Designing a minibinder against a bacterial NifU family protein

The target, a NifU family protein: MSDLVQIVAEPTPNPNSMKFSWGSPVLDEGGPFDFPNAAAAEKSSPLAARIFRQNGVLGVFIARDFVSVTRHPGVGWEGLQGGIADVLREHVASGEAAVSAEAVTAPPAADPGDIESRIRAILDRDIRPAVAMDGGDIQFVGYNAGVVMLQMKGSCSGCPSSTATLKMGVENRLRQEIPEITEVLAMM

The starting binder: SYYYELKEALMKYSERLGIPEDYFNKINDPDFYKKEGLKLPETKEEMREYIRLFVKYLNEYYANQ

Co-folded model of the target and the binder:
Amino acid sequence: MSDLVQIVAEPTPNPNSMKFSWGSPVLDEGGPFDFPNAAAAEKSSPLAARIFRQNGVLGVFIARDFVSVTRHPGVGWEGLQGGIADVLREHVASGEAAVSAEAVTAPPAADPGDIESRIRAILDRDIRPAVAMDGGDIQFVGYNAGVVMLQMKGSCSGCPSSTATLKMGVENRLRQEIPEITEVLAMM
Amino acid sequence: SYYYELKEALMKYSERLGIPEDYFNKINDPDFYKKEGLKLPETKEEMREYIRLFVKYLNEYYANQ
Repeated sequence: MSDLVQIVAEPTPNPNSMKFSWGSPVLDEGGPFDFPNAAAAEKSSPLAARIFRQNGVLGVFIARDFVSVTRHPGVGWEGLQGGIADVLREHVASGEAAVSAEAVTAPPAADPGDIESRIRAILDRDIRPAVAMDGGDIQFVGYNAGVVMLQMKGSCSGCPSSTATLKMGVENRLRQEIPEITEVLAMM
Repeated sequence: SYYYELKEALMKYSERLGIPEDYFNKINDPDFYKKEGLKLPETKEEMREYIRLFVKYLNEYYANQ
């Protein structure tokens, strides 16, 4: 049949992350593996290292059946997606392992596309910088049943009206990207 | 029923917030919430009501410290 494998690229709940697959296992054993930077990739995964050479890649996650790539928010997917697909096609054609044998015994990494990771990314990108300008901070506590729980820090803690205003703003922002969120609760 | 899911969530929140051990044991006991008229949660909305009360009690606790 065709010598060219078809790379399927799919959006994830995280708009800065794209999932790539090709209908067969990426890993034969071990994993998943998280590569938060090119240096980590150079140590353990020639595949991840080649993906990091694409412009705007901030992270590579390698699971049994897919590869997920995290982009810098200022870089569009249109060109980047094609470059990643080319790297993946070359990898599949090579028959080489995605991750070194030495790395296979490492503990599994958490999926960066999960809902807690998405919530943290939105807070870090859109909320925490503005809060920091006012001398405060927020910490993510947890998510369950549509409820996000935060802890208020610094100038944001101990003032109910400031907390209520910030809670509402965070809630609106999160629900814009994650509609299944029903409310945000704030701990002092 | 969402009982075990609720219990796991409250324990995780308590651990991440670092609340005192004796208060941890109190508010992670489902019987603590029975006095508010809550039964074991059968729906996500009932689970949310527990979480709202959990946050309410924590905020009251720290306001009184």

The site centers on the target's β-strands, where V141, V147, M149, L185 and M187 form a hydrophobic surface bordered by N144, the loop residue A145 and the charged E116, R120 and E183. The 65-residue binder meets it with helices 1 and 4. Swaps are always in the binder, and residues numbered above 65 are the target's. All structures and outcomes here are computed predictions about the interface, not measurements.

Variant 1. A9H, Y13W and R16E change helix 1, where A9 touches N144, Y13 covers V141, G142 and M149, and R16, though near R120, pairs with E116 and hydrogen-bonds to the V141 backbone. Predicted binding is weaker, so the start remains the running best. The variant cannot be placed reliably; added bulk or an acid facing E116 could be responsible.

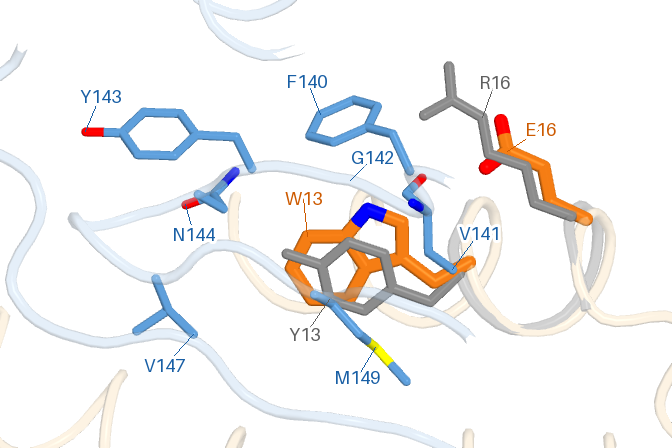
Y13W and R16E overlaid on the earlier pose near target V141, G142 and M149, with old side chains gray, new ones orange and target residues blue. Only one of the repeated predictions is pictured each time, with dashes for its possible hydrogen bonds; a bond that most other predictions lack is treated as absent in the text.

Variant 2. I51F enlarges a helix 4 residue that rests against N144. The variant is predicted to bind more tightly and becomes the running best. F51 keeps N144 and also reaches V147, although N59 loses its packing against M187. The ring probably covers more of the hydrophobic surface.

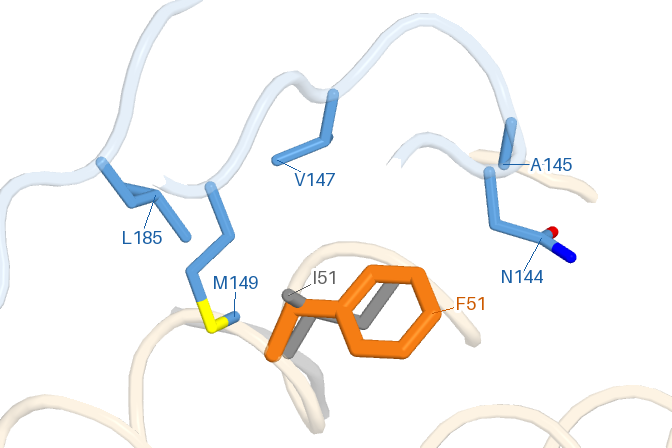
I51F beside target N144, V147 and M149.

Variant 3. R16I, F51R and R52E replace that ring and the arginines paired with E116 and E183. Predicted binding is greatly reduced, and the binder's placement becomes uncertain. Removing salt bridges, putting charge beside V147 and setting an acid against E183 could each contribute.

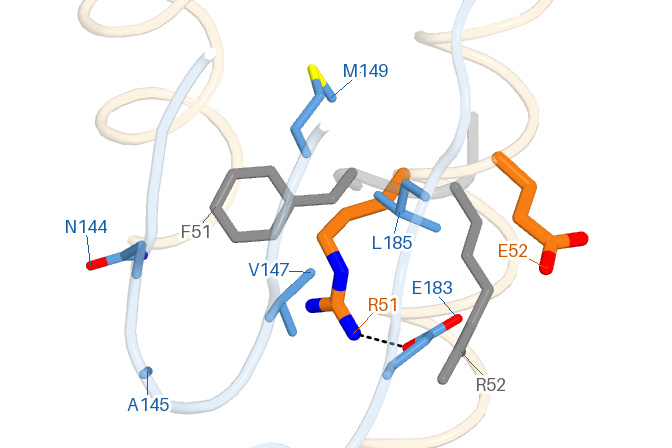
F51R and R52E near target V147, E183 and L185.

Variant 4. Y13Q, R52K and L58Y alter the ring over G142, the partner of E183 and a leucine against M187. This ranks far worse than the running best, with no dependable bound arrangement. Lysine keeps the charge, so the lost ring at 13 or the bulk at 58 seems the likelier cause.

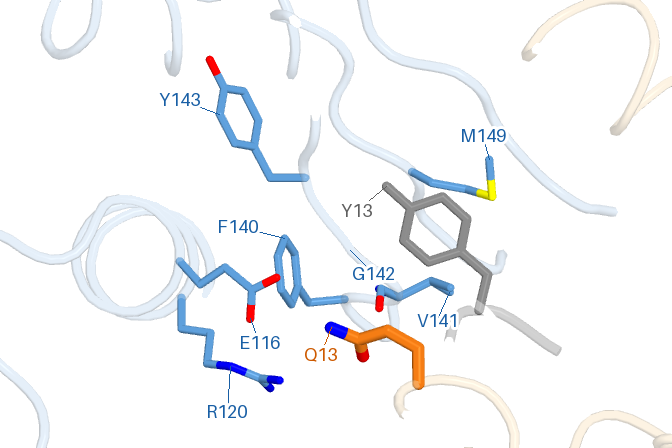
Y13Q overlaid on the earlier pose near target V141, G142 and M149.

Variant 5. K12E, R48E and F54Y come together. K12 grazes E116, R48 lies along A145 and V147 and hydrogen-bonds to the A145 backbone, and F54 contacts M149. Predicted binding is much weaker, and no clear docking emerges. Two new acids may suit this partly acidic rim poorly, though the hydroxyl at 54 could also matter.

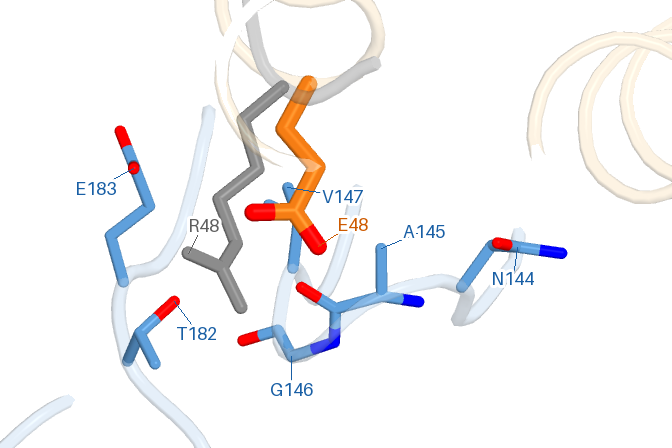
R48E overlaid on the earlier pose near target A145, V147 and E183.

Variant 6. R48Y alone replaces the arginine at the A145 loop. The swap is predicted to diminish binding sharply, leaving no trustworthy complex to inspect. Tyrosine presumably cannot reproduce the way arginine's flexible chain delivers a hydrogen bond to the backbone.

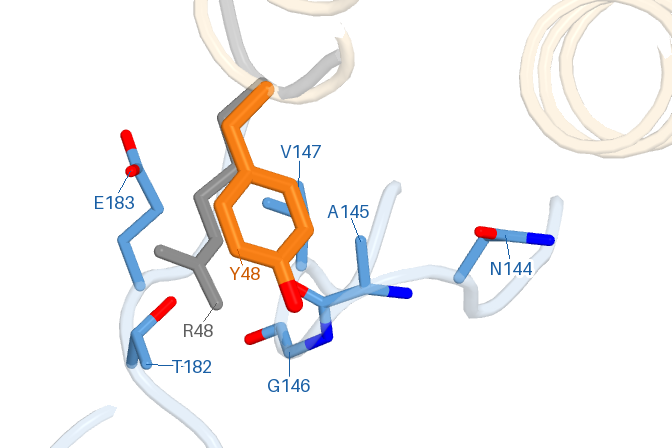
R48Y overlaid on the earlier pose near target A145, G146 and V147.

Variant 7. Y13F removes the hydroxyl from the ring over V141, G142 and M149, while V55A trims a residue touching M149 and L185. Predicted binding is improved, and both swaps enter the running best. F13 keeps the tyrosine's partners, and A55 retains only L185. Elsewhere, A9 regains N144 and N59 its hydrogen bond to the A186 backbone, while Y62 leaves M187. A less polar ring and a smaller side chain at 55 may let the helices settle differently.

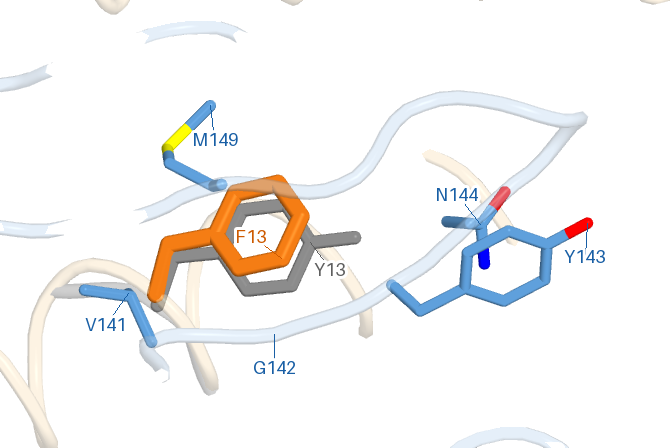
Y13F near target V141, G142 and M149, with the old binder overlaid on the new pose.

Variant 8. R48M puts a flexible, uncharged chain in place of the arginine contacting A145 and V147. It ranks far worse. M48 still touches V147 but loses A145, hydrogen bond included, which suggests that hydrophobic contact alone is insufficient here.

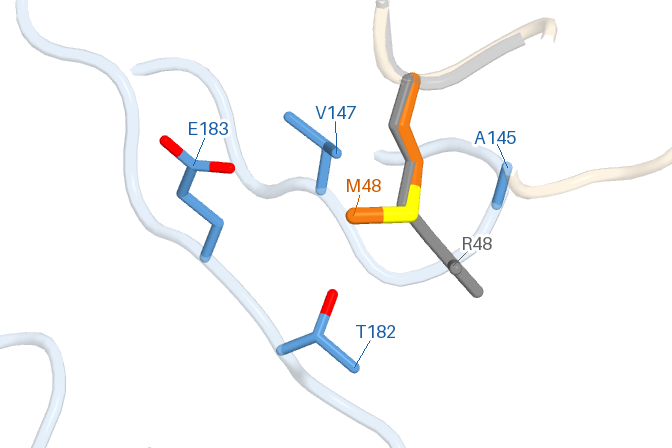
R48M beside target A145 and V147.

Variant 9. E21D changes a helix 2 residue with no consistent target contact, and R48L changes the arginine bonded to A145. The variant is predicted to bind much more weakly. D21 stays off the target, and L48 touches V147 and E183 but not A145. The binder also loses a hydrogen bond and packing between its E5 and N144, and R52's contact with L185. Given the single swaps at 48, the missing arginine is the probable cause.

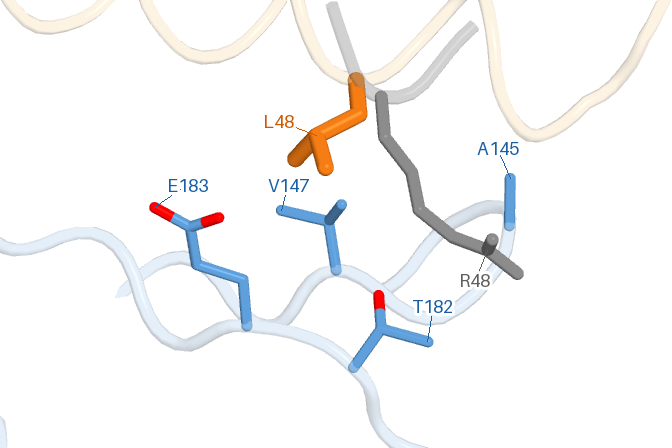
R48L beside target A145, V147 and E183.

Variant 10. F13Y returns the hydroxyl to the ring lying over V141, G142 and M149. Predicted binding is far weaker, and the binding mode is unresolved. The hydroxyl may be costly to bury. Yet tyrosine was accommodated while the binder had V55, so the size of the penalty may depend on having A55.

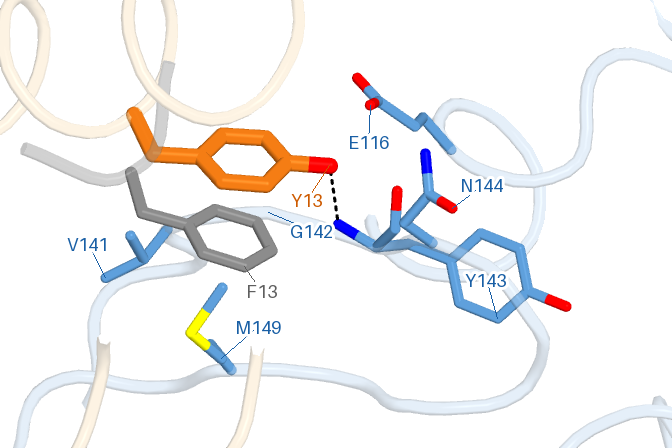
F13Y near target V141, G142 and M149.

Variant 11. L53V, L58T and Y62F all fall in helix 4, where L58 touches M187 and the other two make no persistent contact. Predicted binding is stronger, and all three join the running best. V53 stays off the target, T58 keeps M187, F62 brushes Q151 and M188, and R52 slips off L185. These modest changes neither explain the gain nor single out a swap.

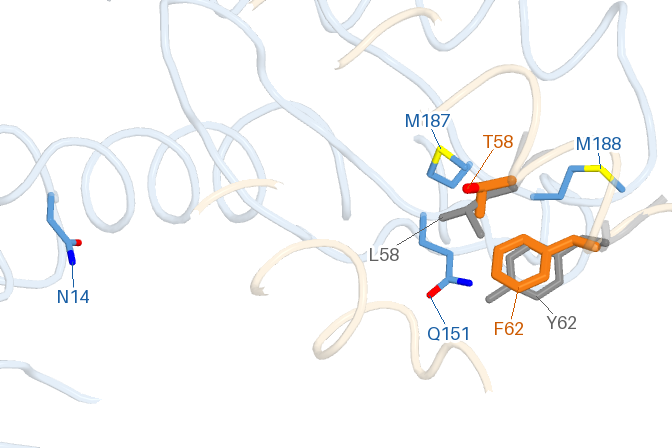
L58T and Y62F near target Q151, M187 and M188.

Variant 12. F13M and F54Y alter both rings that contact M149, with F13 also covering V141 and G142. The pair ranks far worse than the running best. M13 keeps the same partners, but Y54 leaves M149 and only skims M187; M47 loses A145, while R52 recovers L185. The hydroxyl may displace ring 54, or methionine may fit less well than a flat ring.

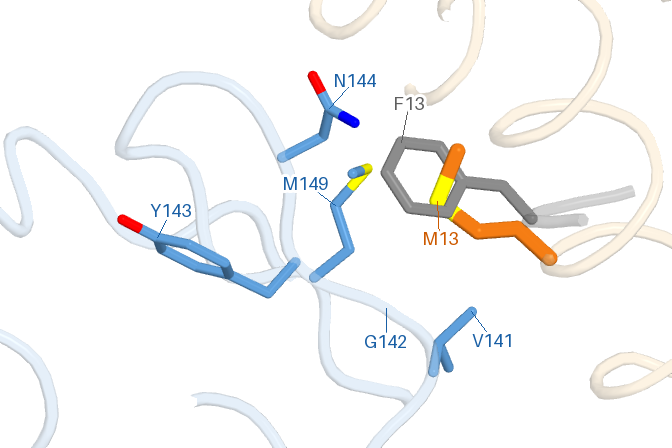
F13M beside target V141, G142 and M149.

Variant 13. L17V, R48T and F51D shorten the leucine against V141, Q151 and M187, the arginine at A145, and the side chain on N144 and V147. Together they are predicted to diminish binding greatly. There is no reliable structure to interpret, but lost reach and an acid beside V147 are plausible costs.

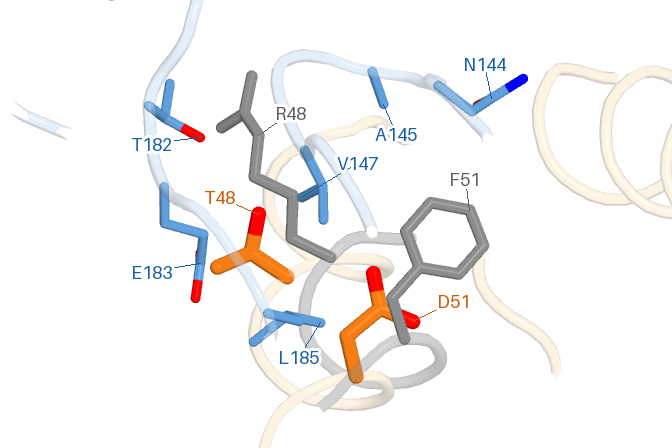
F51D and R48T overlaid on the earlier pose near target N144, A145 and V147.

Variant 14. F13N and F62V replace the ring over G142 and the one lightly touching Q151 and M188. Predicted binding is much reduced, with no well-defined placement. Since F62 makes so little contact, the small polar residue at 13 is the stronger suspect.

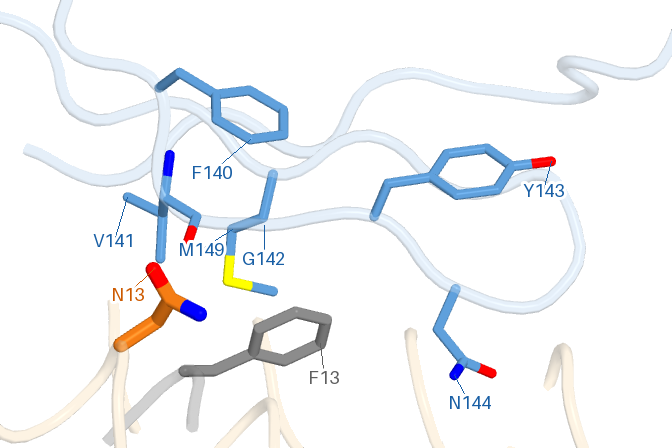
F13N overlaid on the earlier pose near target V141, G142 and M149.

Variant 15. F13I, F51N and A55V change the ring over G142, the ring on N144 and V147, and the alanine against L185. The variant is predicted to bind far more weakly, and its position on the target is uncertain. Losing both rings probably matters more than restoring a valine that earlier designs accommodated.

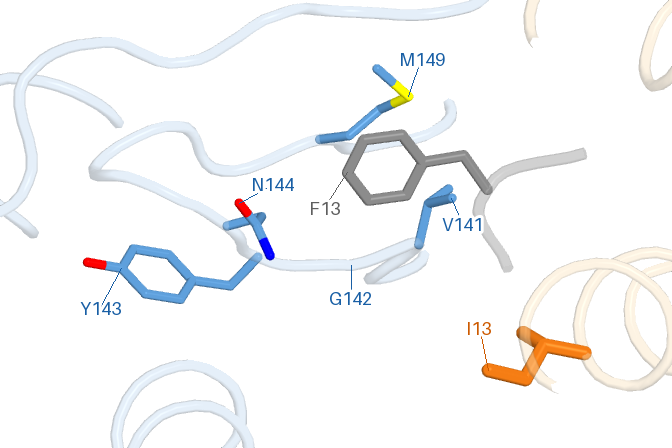
F13I overlaid on the earlier pose near target V141, G142 and M149.

The overall best is variant 11, which carries Y13F, I51F, L53V, V55A, L58T and Y62F. It ranks far better than the start, and its interface is predicted with confidence.

Its sequence: SYYYELKEALMKFSERLGIPEDYFNKINDPDFYKKEGLKLPETKEEMREYFRVFAKYTNEYFANQ

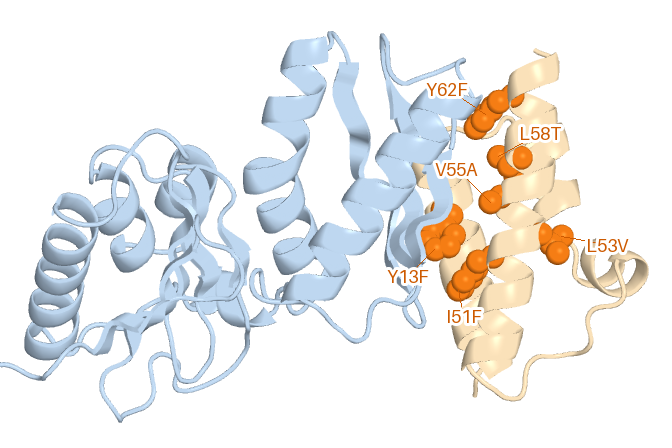
The whole final complex, with the target pale blue, the binder pale orange and side chains that differ from the start as orange spheres.

The predictions favor nonpolar rings on the target's strands, with polar contacts around them. Single swaps give the clearest evidence: phenylalanine at binder position 13 over V141, G142 and M149, phenylalanine at 51 against N144 and V147, and arginine at 48 reaching the A145 backbone.

The best design also has L17 on V141, F54 on M149, a small A55 on L185 and T58 on M187, though none was tested alone. Around the rim, K12 and R16 pair with E116, R52 pairs with E183, and N59 hydrogen-bonds to the A186 and M188 backbone.

The predictions disfavor replacing R48, even with a hydrophobic residue that keeps V147, and adding a hydroxyl to F13 alongside A55. Less directly, the combined swaps argue against nonaromatic residues at 13, polar or charged ones at 51, tyrosine at 54, and acids facing E116 or E183.